The target was a VRR-NUC domain-containing protein. The site, a surface of helix, strand and loop residues, was addressed with a nanobody (VHH).

Target sequence: MSIFETVPAKPRKPCIPSEHEDQVALIQWFDMQYPSLRGRLAACPNGGQRNAVVAAKLKAEGVRAGYPDLNLLTPRHGFAGLFIELKRERGGALQSDQADWLDWLNEQGFMAVVCKGFEAAKEAITNYLATTENHRGEPK

Starting nanobody: QLQLVESGGGLVQAGGSMRLSCAASGTITGYVMGWHRQAPGKQRELVAKIFGELTDYDDSVKGRFTISRDNTKNTVYLQMNSLKVEDTAVYYCAAARPWEEEFAYWGQGTQVTVSS

Predicted starting complex, target first:
Amino acid sequence: MSIFETVPAKPRKPCIPSEHEDQVALIQWFDMQYPSLRGRLAACPNGGQRNAVVAAKLKAEGVRAGYPDLNLLTPRHGFAGLFIELKRERGGALQSDQADWLDWLNEQGFMAVVCKGFEAAKEAITNYLATTENHRGEPK
Amino acid sequence: QLQLVESGGGLVQAGGSMRLSCAASGTITGYVMGWHRQAPGKQRELVAKIFGELTDYDDSVKGRFTISRDNTKNTVYLQMNSLKVEDTAVYYCAAARPWEEEFAYWGQGTQVTVSS
């Protein structure tokens, strides 16, 4: 659990979703929950490389190992935007290049965090978009 | 390696106010900064933390203590008002990266003594 208190909700099912399943659910939830920001939670397609020729092409085009999976670039709470490295609720380990990216982004004035599973990511986004005076629980 | 040095502690009468400062050896931009305290015979406890403009407080100090930061000075503050004898403790500044589970960098502490 991160020191920032991004607390995941308890899972209700015995099955642990894949990162893909969590990310799809999160994108769909975000667009429904925040219609004024629809489409602004964006993914960087960092995975799925199978072919060495394709991998070399993408690297030459500037795809960077460890770059966070998701970003939301609307300023809040003194941050220029939010970056999320999404991991499976269990079994996902933070790689050194991912940690390096998160450190650098935080130093640049972004909120850059690790979220293990859908509920942790949902809570991180909800807290990021909440006002400091928003005690009514309605994110905007 | 981030180094933290607290200052501003001392003796104060109950009902009084005191401001603690924590100077960092490097940029605190991007760190979660916190104040902890340890009273005699007690475990160290988190008092307040700040990340960007987001703040969180222990229930025992809400409304009385205010954490703030000045990133241009690499400094974190704890304004303590309406002090009680129960606030007597060594106060520690601490820092963590937001994806870490525990505070990793600690100062040596500053004594706050509240007398009746």

Residues were numbered sequentially along each chain, not by an antibody scheme. All structures and changes in binding described here were computed, and none was measured.

At the start, binder T29 in CDR1 lay against target E107. In CDR2, F51 rested on target F79 and M111, while E53 and L54 met the target loop around H77. In CDR3, R97 formed a salt bridge with target D103, P98 contacted target N106, and W99 covered target L94, L102 and V114. Each round mutated the best design so far, called the template.

## Round 1

Mutating F to M at position 51 and R to Y at position 97 was predicted to impair binding severely. Binder F51 had contacted target F79 and M111, and R97 had paired with target D103. The variant could not be placed reliably, leaving the role of each mutation unresolved.

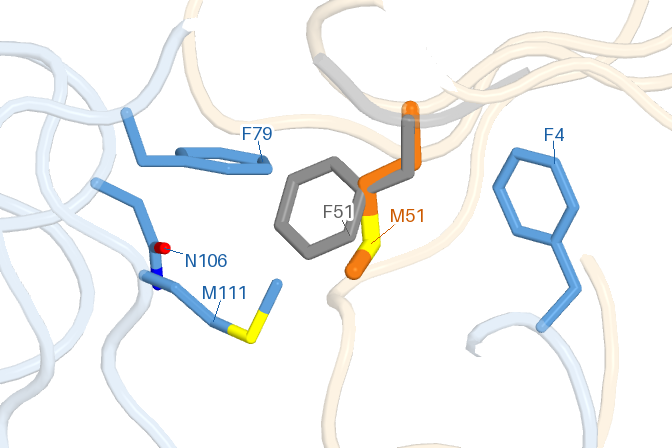
F to M at binder position 51, with the old side chain gray, the new one orange, and target F4, F79, N106 and M111 blue. The close-ups each come from a single predicted structure, whose polar contacts are dashed; the text goes by what most predictions agree on, which may be fewer bonds.

## Round 2

With F to Q at position 51 alone, predicted binding was weaker. Glutamine still reached target F79 but lost M111, suggesting that a polar amide suited this hydrophobic patch less well than an aromatic ring.

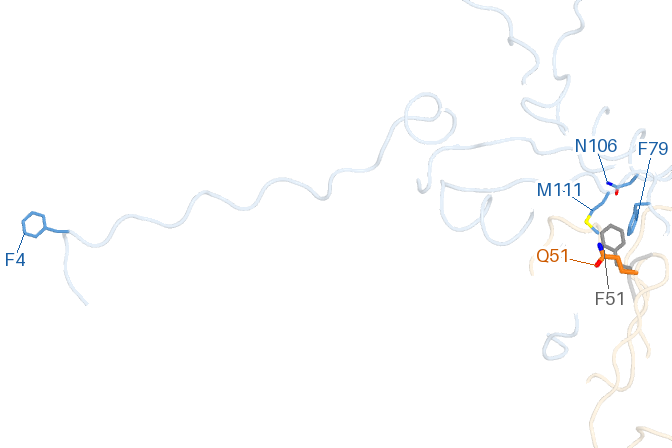
F to Q at binder position 51, near target F79 and M111.

## Round 3

The combination of G to S at position 30, E to H at position 100 and E to D at position 101 came out behind in the prediction. Binder G30 had only grazed target N106, whereas serine lay against N106 and E107. Positions 100 and 101 made no lasting contact before or after. The pose shifted and binder W99 gained target V113, so the contacts did not explain the decline.

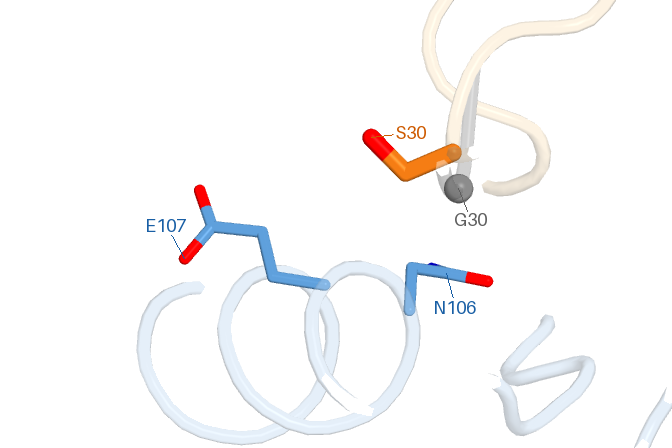
G to S at binder position 30, beside target N106 and E107.

## Round 4

W to Y at position 99 was predicted to improve binding, and this variant became the template. Tyrosine kept the contacts with target L94, L102 and V114, and also touched and hydrogen-bonded to D103. Its ring probably satisfied the hydrophobic patch while its hydroxyl served the neighboring carboxylate.

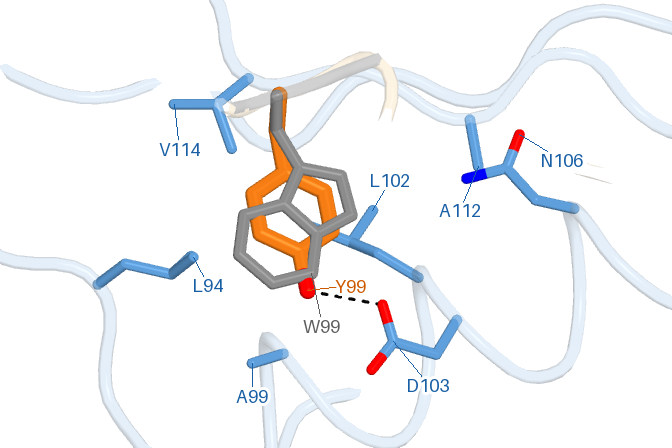
W to Y at binder position 99, among target L94, L102, D103 and V114.

## Round 5

T to R at position 29 with F to D at position 51 was far inferior by the score. No dependable pose showed what became of the contacts with target E107, F79 and M111. Placing a charged aspartate against the hydrophobic F79 and M111 was a plausible cause, although it was not tested alone.

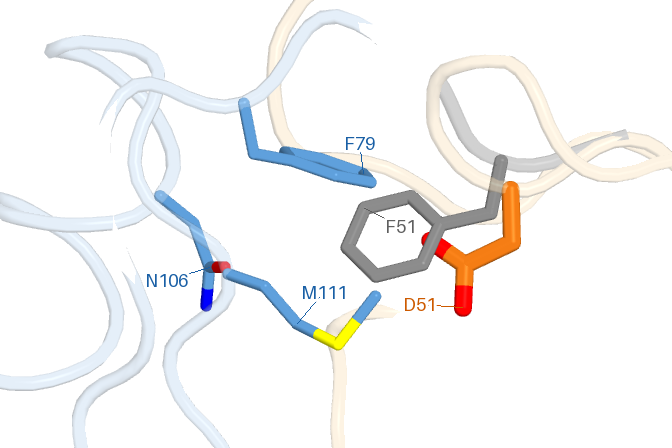
F to D at binder position 51, overlaid on the template's pose near target F79, N106 and M111.

## Round 6

T to R at position 29 with T to I at position 55 came out ahead in the prediction, and both mutations were carried forward. The pose shifted. Binder T29 had rested on target E107, while arginine only brushed N106, E107, Q108 and G109, and neither residue at binder position 55 made steady contact. A positive charge near target E107 may have helped, but the contacts gave no clear explanation. The result did point to the aspartate as the likelier problem in round 5.

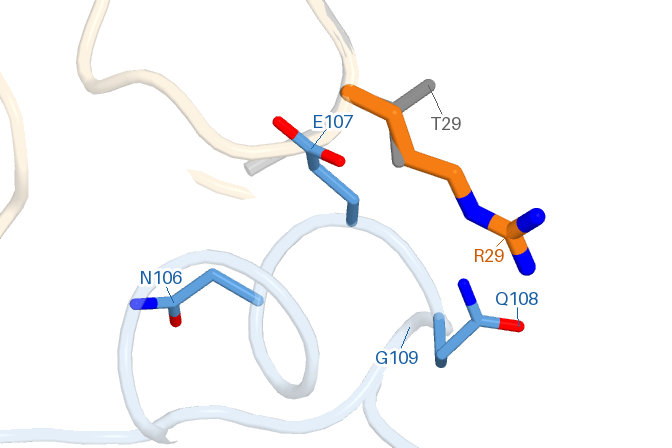
T to R at binder position 29, alongside target N106, E107, Q108 and G109.

## Round 7

Predicted binding was much weaker after R to Y at position 29 and F to L at position 51. In the template, binder R29 skimmed the target around E107, and F51 sat on target F79 and M111. The variant had no trustworthy placement. Leucine may have been a poor substitute for the flat ring, though the tyrosine could also have contributed.

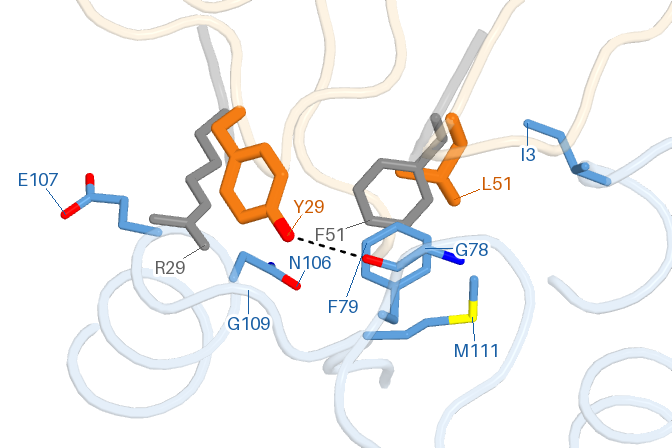
R to Y at binder position 29 and F to L at position 51, with target F79, E107 and M111.

## Round 8

Together, R to G at position 97 and E to R at position 101 were predicted to be highly damaging. Binder R97 had by now formed salt bridges with target D103 and E107, while E101 had no regular partner. The variant's pose was uncertain. Glycine would remove that charge pairing and might loosen CDR3, but its effect was not isolated.

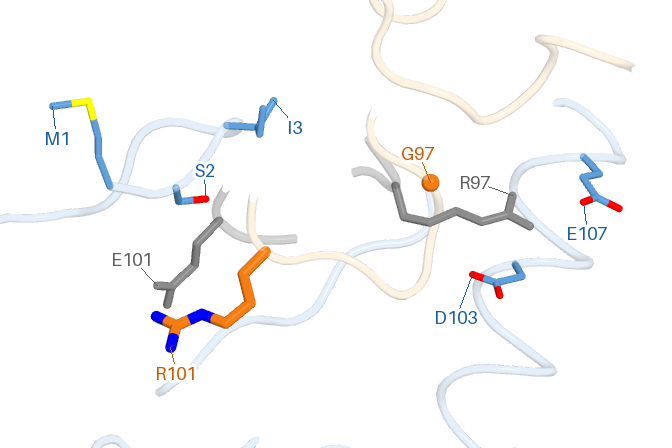
R to G at binder position 97 and E to R at position 101, overlaid on the template's pose with target D103 and E107.

## Round 9

P to T at position 98 with F to A at position 103 came out far behind in the prediction. Binder P98 had contacted target N106, whereas binder F103 had no stable target contact. No reliable complex emerged, possibly because one or both residues had supported the shape of CDR3.

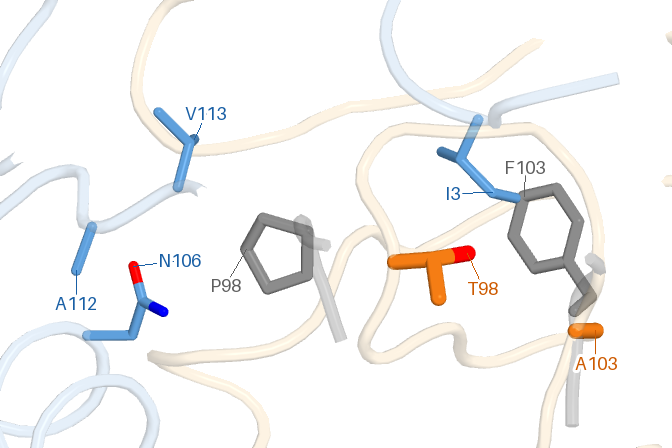
P to T at binder position 98 and F to A at position 103, overlaid on the template's pose with target N106, A112 and V113.

## Round 10

G to M at position 30 was predicted to impair binding. Glycine had lightly touched target N106 and E107, and methionine pressed against these and D103, but binder R97 lost its salt bridge to target E107. The added bulk may have crowded this polar region.

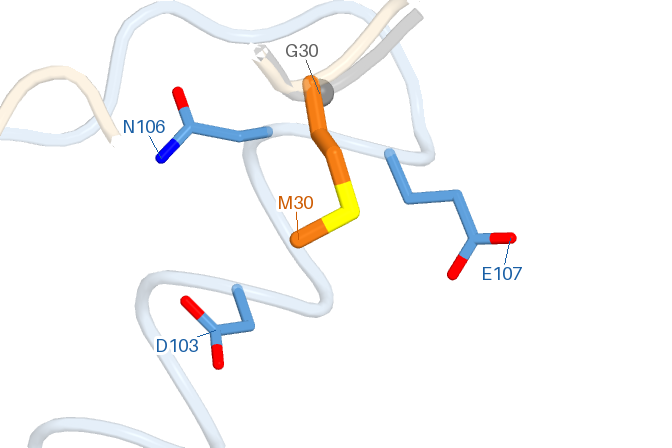
G to M at binder position 30, against target D103, N106 and E107.

## Round 11

R to Y at position 97 with E to R at position 100 was predicted to be tolerated, about level with the template, which was retained. Tyrosine stayed against target D103 without the salt bridges to D103 and E107, and position 100 still had no steady partner. As the pose shifted, binder Y99 gained target V113, perhaps compensating. This made the methionine at position 51 the stronger suspect in round 1.

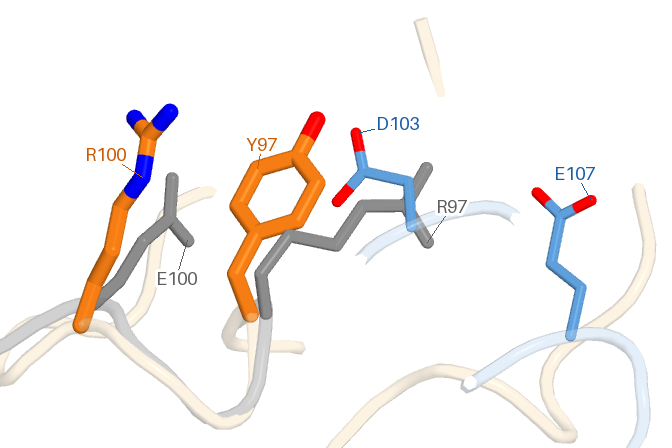
R to Y at binder position 97 and E to R at position 100, with target D103 and E107.

## Round 12

The variant with R to K at position 97 and Y to W at position 99 was inferior by the score. In a shifted pose, lysine kept the salt bridge to target D103 but not to E107. Tryptophan covered the same target residues as tyrosine but lacked the hydrogen bond to D103, a loss that round 4 suggested was costly.

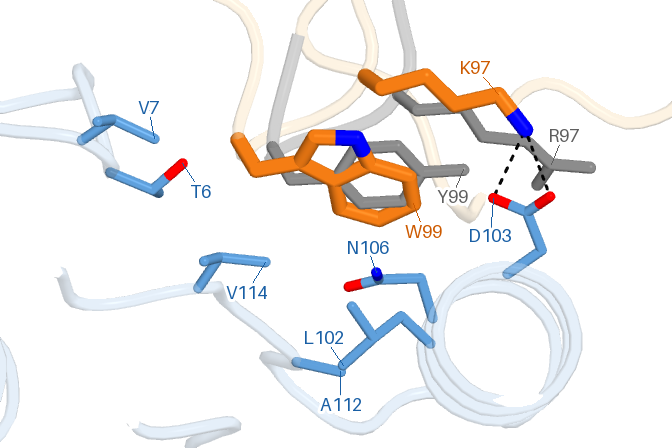
Y to W at binder position 99 and R to K at position 97, near target L102, D103 and V114.

## Round 13

Predicted binding was stronger with T to K at position 27, E to L at position 100 and E to P at position 101, and all three entered the template. Binder T27 had made no consistent contact, whereas lysine lay against target E107 and formed a salt bridge with it. The pose shifted, binder R97 lost its bridge to E107, and Y99 gained target V113. Positions 100 and 101 still lacked steady contacts, but removing their charges or stiffening the loop may have helped, so the lysine could not take sole credit.

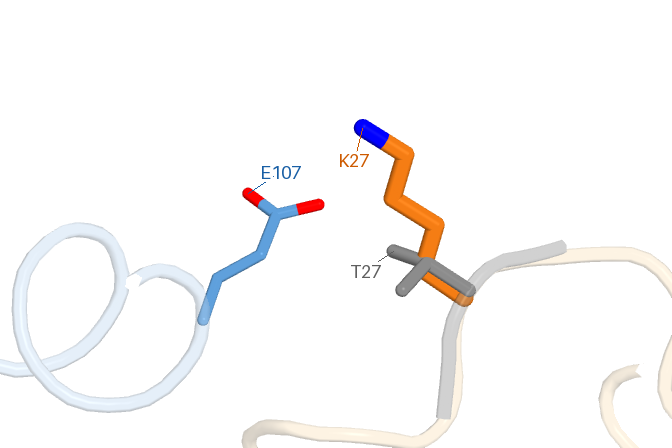
T to K at binder position 27, beside target E107.

## Round 14

F to N at position 51 with D to Y at position 56 came out behind in the prediction. In a shifted pose, asparagine only grazed target F79 and M111, and position 56 traded a faint contact with target H135 for a firmer one with K140. As in round 2, poorer coverage of the hydrophobic patch was a likely cause.

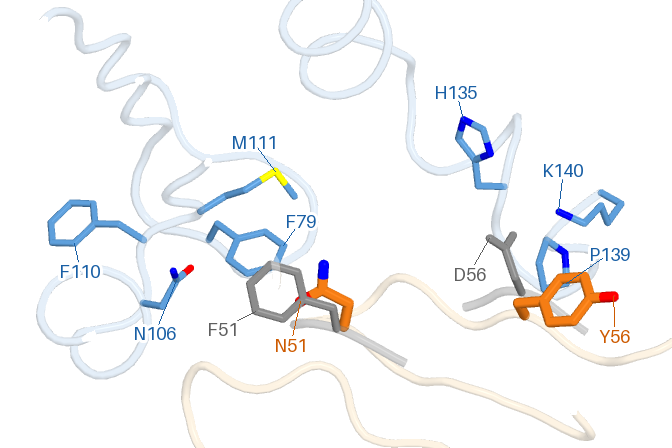
F to N at binder position 51 and D to Y at position 56, with target F79, M111, H135 and K140.

## Round 15

Combining I to H at position 55, Y to T at position 57 and Y to F at position 99 was predicted to impair binding greatly. Binder I55 had brushed target H135, Y57 had no lasting contact, and Y99 had hydrogen-bonded to target D103. Phenylalanine could not supply that bond, but with three mutations and no credible pose, the cause remained open.

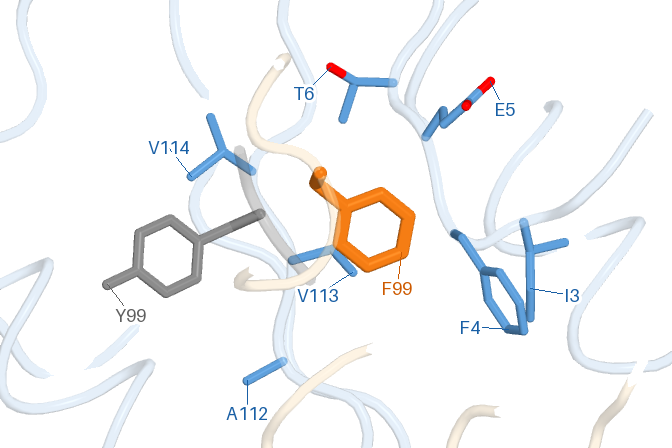
Y to F at binder position 99, overlaid on the template's pose near target A112, V113 and V114.

## Final design and target preferences

The best design came from round 13 and was far superior to the start by the score. It carried the new residues K27, R29, I55, Y99, L100 and P101, and its interface was predicted with confidence.

Final nanobody: QLQLVESGGGLVQAGGSMRLSCAASGKIRGYVMGWHRQAPGKQRELVAKIFGELIDYDDSVKGRFTISRDNTKNTVYLQMNSLKVEDTAVYYCAAARPYLPEFAYWGQGTQVTVSS

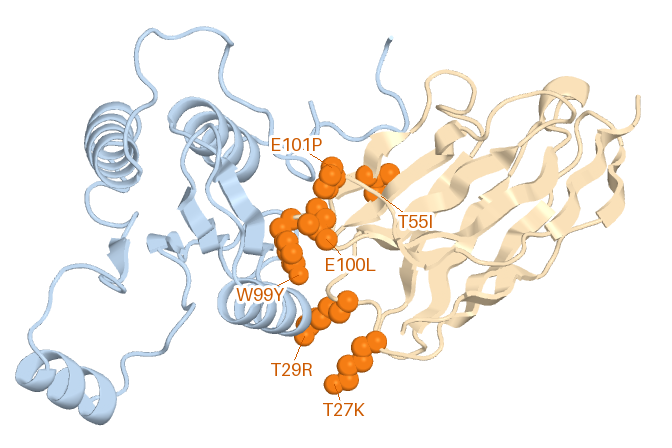
The final complex, with the target pale blue, the binder pale orange and the side chains that differ from the start as orange spheres.

The predictions favored aromatic anchors on the binder: phenylalanine at position 51 against target F79 and M111, and tyrosine at position 99 against target L94, L102 and V114, with a hydrogen bond to D103. Basic side chains appeared to suit the acidic helix, with binder K27 paired to target E107 and R97 to target D103, although tyrosine at position 97 was tolerated in one combination. Binder E53 and L54, never varied, held the target's H77 loop, partly through backbone hydrogen bonding.

The predictions disfavored every variant that replaced binder F51 or added a side chain at G30. They also went against glycine at position 97 and the joint loss of P98 and F103, though these were tried only in combinations.